Reading mutations in a minibinder against an Aeromonas antitoxin domain

The target is an Aeromonas protein containing an antitoxin Xre/MbcA/ParS toxin-binding domain, and the sequence used may cover only that domain. Its site combines a loop near the N-terminus with largely hydrophobic helical surfaces.

Target sequence: MGAHLWIVAGVAPGIIHRLAELMNTDSGLICRLAGISRSTVARKLRIEAPLSISQGTRVYGVVQALDAVLSLHEHDTTRAISWLSRPAWGLGGIAPAEVLTTQMGVLAVVDLVGRIRHGVCV

Starting binder, 68 residues: MESREERLERIIEEKAEELERIIEKVGKEDPELREALERFLEEMKRASDRFAKILYLIFIEAIISAAR

Computed backbone of the complex, before any changes:
Amino acid sequence: MGAHLWIVAGVAPGIIHRLAELMNTDSGLICRLAGISRSTVARKLRIEAPLSISQGTRVYGVVQALDAVLSLHEHDTTRAISWLSRPAWGLGGIAPAEVLTTQMGVLAVVDLVGRIRHGVCV
Amino acid sequence: MESREERLERIIEEKAEELERIIEKVGKEDPELREALERFLEEMKRASDRFAKILYLIFIEAIISAAR
């Protein structure tokens, strides 16, 4: 709930590149995870405009998912990205990376990671 | 020479202090936003995982940049 209020205040589009740098990957992957086109991010950087409310919400969801997945993989960014790209039977055969554009998908991925960490077979 | 872990803790402390100043300014005019930001800062401080702290700090910095 608390995240809603500061997302309304705005999220700077540079976060896409900052997350890509942290994950040692290209910004296109972060764009895909958040469901924001590369051209939209570039335009908003050029005009110095914040992400929309829906875009900021999706980026926060990506942050939450990355937090969980990185913790699971001992902060190995390569393994975390690989895990995100692989189909998961706990998600009905869909790759986690494909569902992070919705809050339900983010919650499903975080829940899946939590079950793995606590020894619940998934 | 500063270790990688020591540098991360220093950066975390610096960004937490910066966010606290922003929270104070914003909170005078928007108590609900103040409460939300304070809760987020509390979550960051409770994170035992330094990598997670950096991840959330990146997000906080993006909010600070947009608020200008």
């Amino acid at each position: 709930m608390g995240a809603h209020l500061w997302i309304v205040a705005g999220v700077a589009p540079g976060i896409i590149h900052r997350l890509a740098e942290l994950m040692n990957t290209d910004s296109g992957l972060i764009c895909r995870l958040a469901g924001i086109s590369r051209s939209t991010v570039a335009r908003k950087l050029r005009i110095e405009a914040p992400l929309s409310i829906s875009q900021g919400t999706r980026v926060y969801g990506v942050v939450q998912a990355l937090d969980a997945v990185l913790s699971l993989h001992e902060h190995d960014t390569t393994r975390a990205i690989s895990w995100l790209s692989r189909p998961a039977w706990g998600l009905g055969g869909i790759a986690p990376a494909e569902v992070l554009t919705t809050q339900m998908g983010v919650l499903a991925v975080v829940d899946l990671v939590g079950r793995i960490r606590h020894g619940v077979c998934v | 020479m500063e270790s990688r872990e020591e540098r991360l803790e220093r950066i975390i402390e610096e960004k937490a202090e910066e966010l606290e100043r922003i929270i104070e300014k914003v909170g005078k005019e928007d108590p609900e936003l103040r409460e939300a930001l304070e809760r987020f800062l509390e979550e960051m401080k409770r994170a035992s995982d330094r990598f997670a702290k950096i991840l959330y700090l990146i997000f906080i910095e993006a909010i600070i940049s947009a608020a200008r």

All structures and binding effects described here are computed, not measured. Each mutant is built from the best design so far, called the reference, and compared with it. Mutations are always in the binder.

What does Y56N do in the binder's third helix?

Prediction: a loss. Tyr56 lies against target Tyr60, Val63 and Asp67 and hydrogen-bonds to Asp67. Asparagine can also form hydrogen bonds, but probably lacks the reach and flat surface of a ring. The mutant cannot be placed reliably on the target.

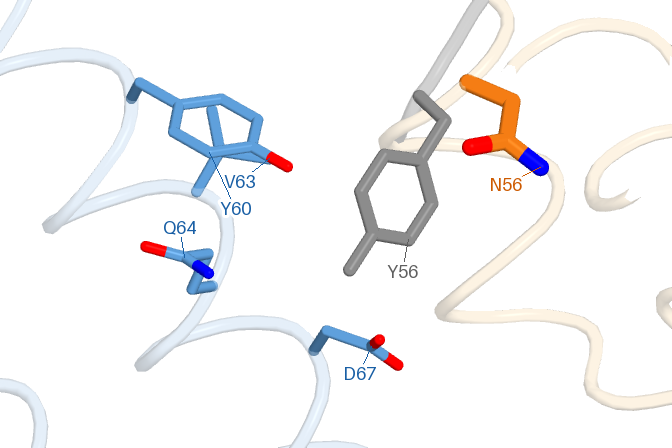
Y56N near target Tyr60, Val63, Gln64 and Asp67, with the old side chain gray, the new one orange and target residues blue. In every panel, a dashed line is a polar contact in that particular model; the text goes by what most predictions agree on, which may be fewer bonds.

How does the neighboring mutation L55M fare?

Prediction: it brings a loss. Leu55 nestles against target Leu22, Leu66 and Asp67, whereas the methionine mutant has no dependable binding position. Both side chains are hydrophobic, so leucine's compact, branched shape may be what matters.

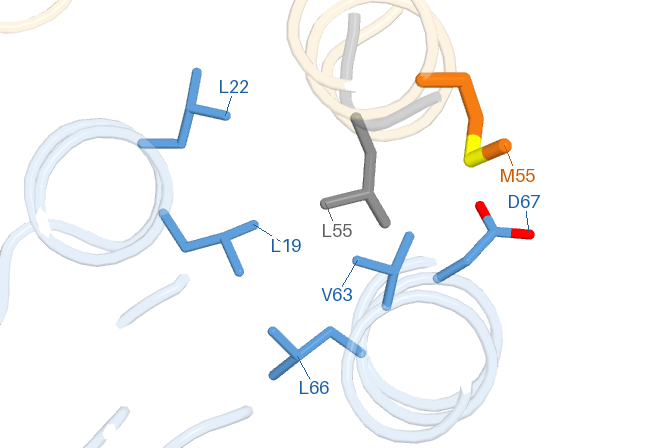
L55M beside target Leu19, Leu22, Val63, Leu66 and Asp67.

What follows from L37F with A66I?

Prediction: a loss follows. In the reference, Leu37 of the second helix touches target Trp6, and Ala66 sits against the target loop at Gly10, Val11 and Ala12. Either larger replacement could crowd its surroundings, but the mutant's placement is too uncertain to tell.

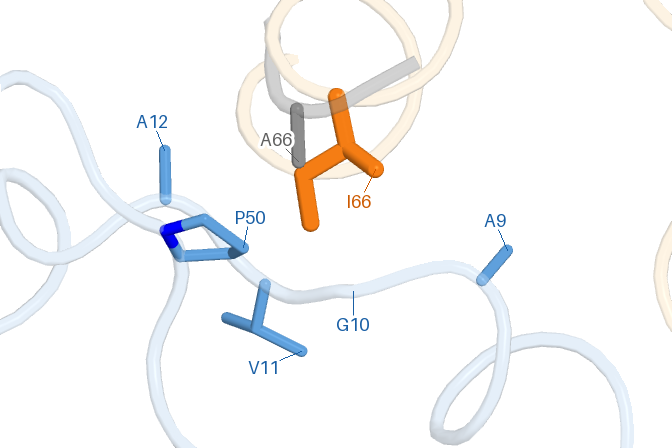
A66I by target Ala9, Gly10, Val11, Ala12 and Pro50.

How do F40L and F51R affect binding?

Prediction: a large gain, and this mutant becomes the reference. Leu40 keeps target Tyr60 but gives up Trp6. Arg51 keeps target Leu70 and exchanges Leu22 and His75 for Thr77, while binder Phe59 trades target Trp6 for Val63. Removing the rings may let the helices settle better, and arginine can pack with its stem while leaving its charge in water. Neither mutation can be credited alone.

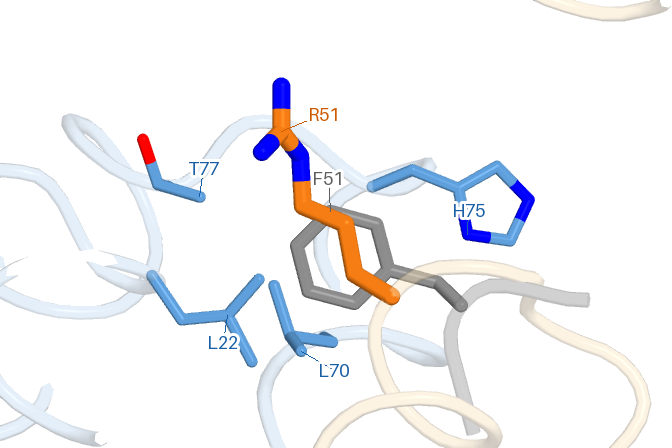
F51R with target Leu22, Leu70, His75 and Thr77.

What happens with D49L, L55Y and F59Y?

Prediction: the loss is large. Asp49, in a binder loop, hydrogen-bonds to target His75, which a leucine side chain cannot do. Phe59 rests among target Val11, Val59, Tyr60 and Val63. Tyrosines at 55 and 59 would bring hydroxyls into greasy surroundings, a plausible cost, though no trustworthy complex emerges.

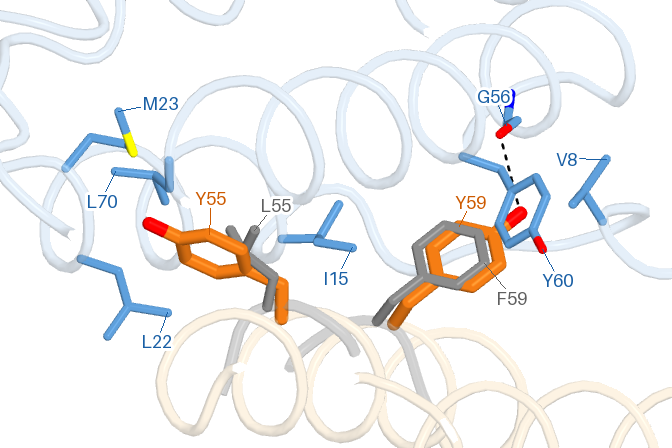
F59Y and L55Y among target Val8, Ile15, Leu22, Met23, Gly56, Tyr60 and Leu70.

Where do R39L, Y56R and A66I lead?

Prediction: to a large loss, with no well-defined docking. Arg39 only grazes target Met1 and His4. Arginine at 56 could in principle pair with target Asp67, but it sacrifices the ring, and Ile66 again adds bulk beside the target loop. Their shares cannot be separated.

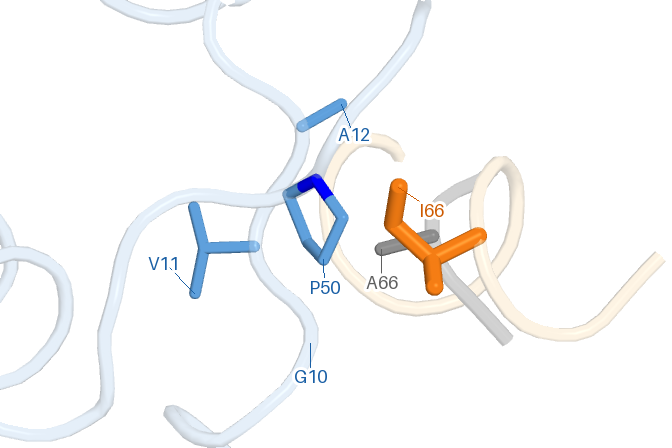
A66I next to target Gly10, Val11, Ala12 and Pro50.

What is the effect of L40K, L55F and A66P?

Prediction: a large loss, leaving the binding geometry unresolved. Lysine puts a charge where Leu40 meets target Tyr60, phenylalanine enlarges the side chain facing target Leu22 and Leu66, and proline may distort the end of the third helix. Any of these could contribute.

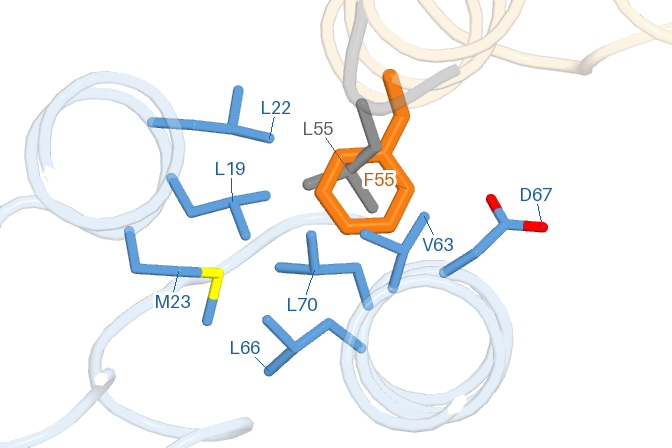
L55F amid target Leu19, Leu22, Met23, Val63, Leu66, Asp67 and Leu70.

How does the combination E43M, A52Q and F59H perform?

Prediction: it suffers a large loss. In the reference, Glu43 brushes target Tyr60 and Ala52 lies against target Asp67. The mutant finds no convincing seat. Histidine, smaller and more polar than Phe59, seems ill suited to that hydrophobic patch, but its effect is not isolated.

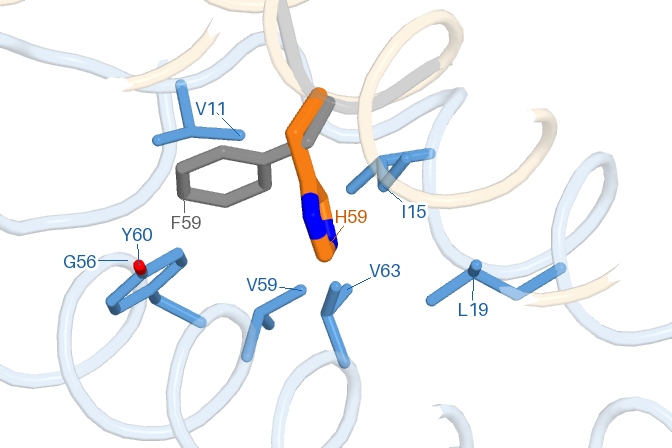
F59H with target Val11, Ile15, Leu19, Gly56, Val59, Tyr60 and Val63.

What comes of D49G, A52M and L55K?

Prediction: a large loss results, and the complex is uncertain. Glycine removes the side chain that bonds to target His75, and methionine needs more room than Ala52 beside target Asp67. Lysine at 55 would carry a charge toward the target's leucines, probably at a cost.

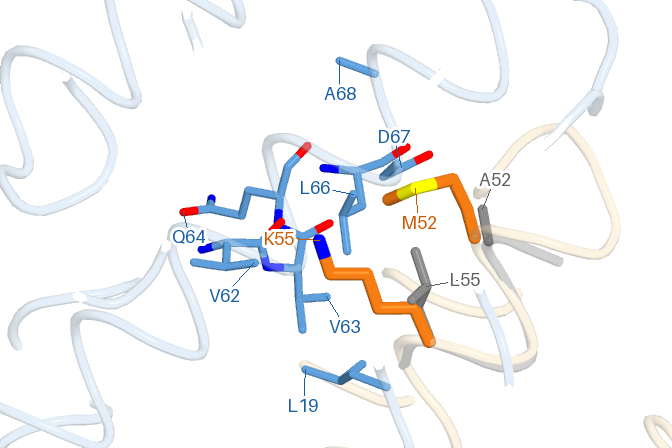
L55K and A52M near target Leu19, Val62, Val63, Gln64, Leu66, Asp67 and Ala68.

What does I58A change?

Prediction: it yields a gain and is carried into the reference. Ile58 presses on target Ile15, Arg18 and Leu22, which alanine only skims. Binder Leu55 now reaches target Leu19 and Met23, although binder Glu61 loses its salt bridge to target Arg18. The smaller side chain may let the helix seat more snugly, outweighing the lost charge pair.

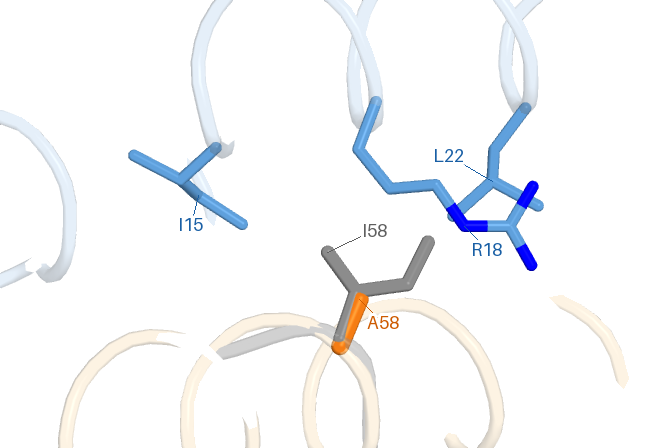
I58A facing target Ile15, Arg18 and Leu22.

How does binding respond to A36L, E43N and Y56H?

Prediction: with a gain, so all three join the reference. Where Ala36 hardly reaches target Val8, Leu36 packs against Leu5 and Ile7, and binder Arg39 also meets target Leu5. Asn43 turns a glancing contact with target Tyr60 into a hydrogen bond. His56 loses target Tyr60 but keeps Val63 and the bond to Asp67, suggesting that a smaller polar ring can serve here. The gain belongs to the set.

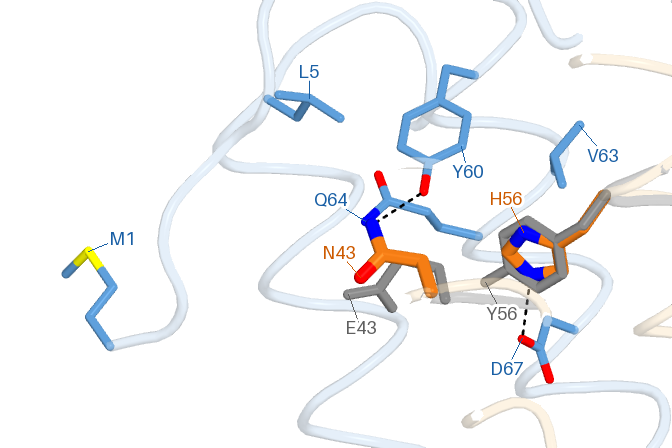
Y56H and E43N with target Met1, Leu5, Tyr60, Val63, Gln64 and Asp67.

What does S65K do near the end of the third helix?

Prediction: this single mutation causes a large loss. Ser65 makes only light contact with target Ala12, yet the lysine mutant cannot be docked with confidence. Its length or charge may be unwelcome beside the loop, though so faint a contact explains little.

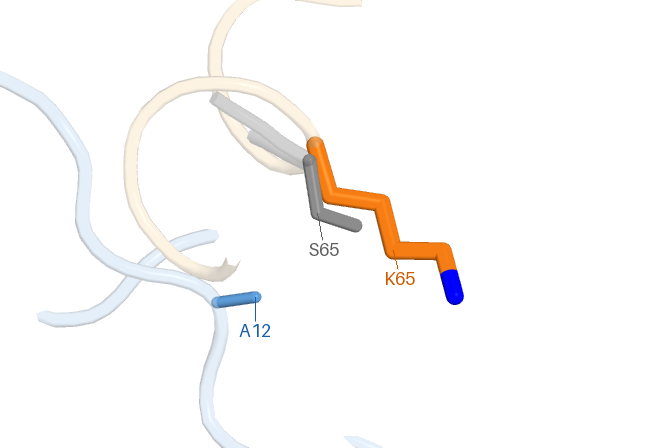
S65K beside target Ala12.

What about I12V, E32R and N43D?

Prediction: a large loss. Binder positions 12 and 32 make no lasting target contact before or after, and Asp43 keeps the hydrogen bond to target Tyr60. Binder Ile63 loses target Ile7, but the contacts do not account for so great a change.

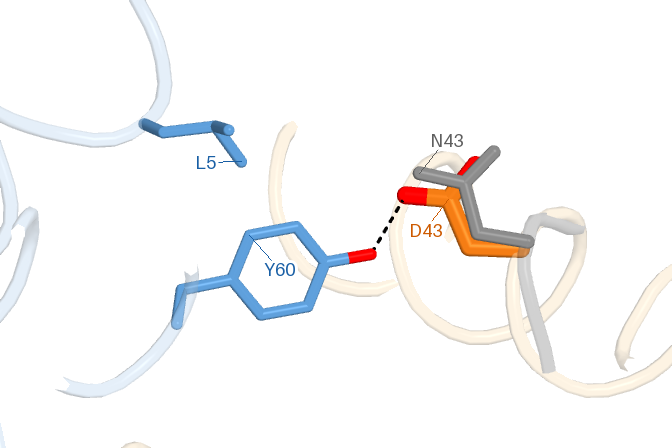
N43D near target Leu5 and Tyr60.

How do L8Q, K25E and R68Q fare?

Prediction: together they give a large loss and no reliable complex. None of the original residues, in the first helix and the tail, steadily touches the target. An effect on the binder's fold or overall charge is possible, but the contacts offer no explanation.

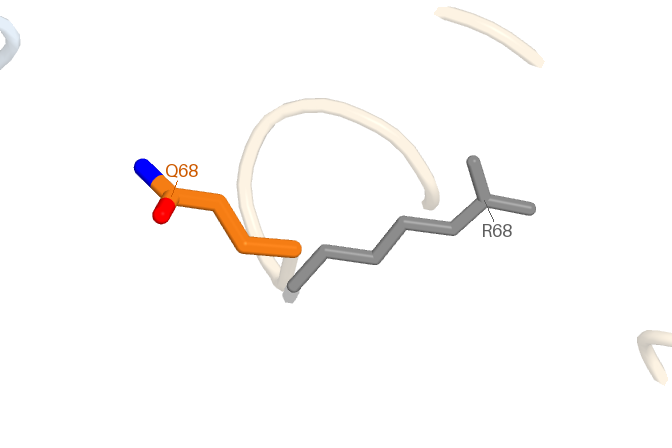
R68Q, with no target residue close enough to be drawn.

What is the result of L19Y, K25E and A62S?

Prediction: essentially no change, so the reference stays. Binder positions 19 and 25 remain off the interface. Ser62, like alanine, touches target Ile15 and makes a backbone-to-backbone hydrogen bond with target Ala12, which needs no particular side chain. Binder Ile63 again loses target Ile7, so that contact alone seems not to be decisive.

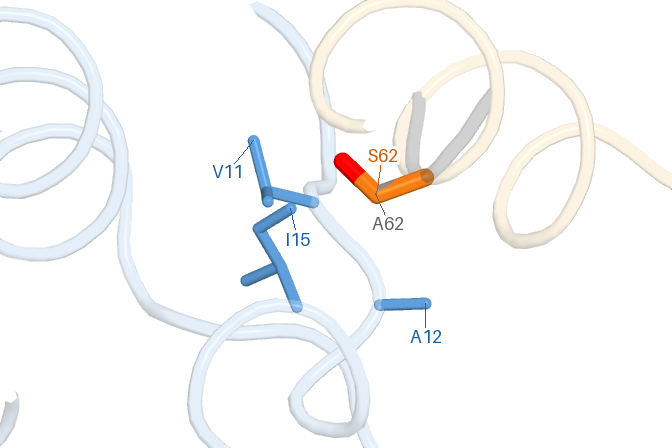
A62S with target Val11, Ala12 and Ile15.

What happens with I54V, F59V and A66I?

Prediction: a large loss, with the binder sitting differently. Val54 loses the hold of Ile54 on target Leu22. Phe59 spans target Ile7, Val11, Ile15, Val59, Tyr60 and Val63, of which valine retains only Tyr60. Binder residue 66 leaves the loop for target Leu22, Leu66, Asp67 and Leu70. Shrinking the central ring while enlarging the loop contact plausibly undoes the original fit.

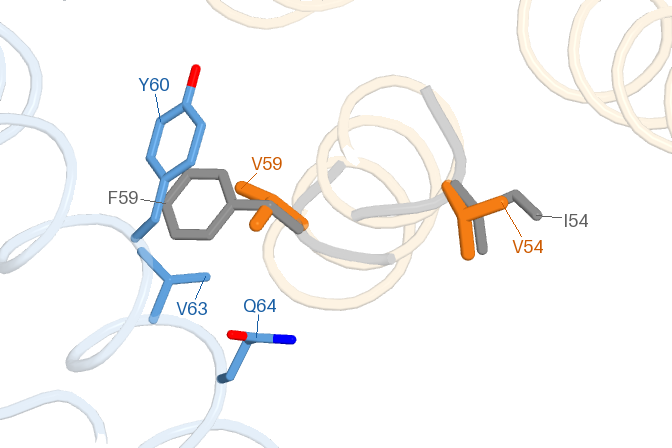
F59V and I54V, shown with target Tyr60, Val63 and Gln64.

The best design carries A36L, F40L, E43N, F51R, Y56H and I58A. It shows a large predicted gain over the start, with a confidently modelled interface.

Final sequence: MESREERLERIIEEKAEELERIIEKVGKEDPELRELLERLLENMKRASDRRAKILHLAFIEAIISAAR

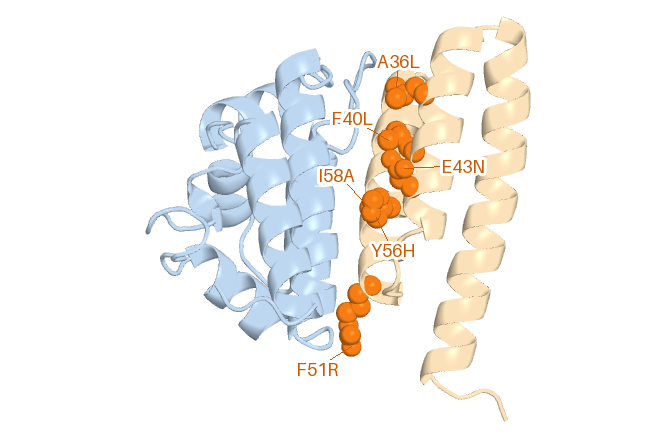
The final complex, with the target pale blue, the binder pale orange and side chains that differ from the start as orange spheres.

For this target, the predictions favor a hydrophobic center on the binder's third helix: leucine at 55 against target Leu19, Leu22, Met23 and Leu66, and phenylalanine at 59 between the target's loop and helices. Position 56 appears to want a ring that can hydrogen-bond to target Asp67. Small residues are favored nearby, with alanine at 58, alanine or serine at 62, serine at 65 and alanine at 66.

Around this center, the best model uses binder Leu36 and Leu40 against target Leu5, Asn43 bonded to target Tyr60, Asp49 bonded to target His75, and Arg51 along target Leu70. These choices were tested only in combination.

The predictions argue against methionine at 55, asparagine at 56 and lysine at 65, each tested alone. Less directly, they discourage bulk at 52 and 66, rings or charge at 55, and polar or smaller replacements at 59. Mutations away from the interface also call for care, since they too can bring a predicted loss.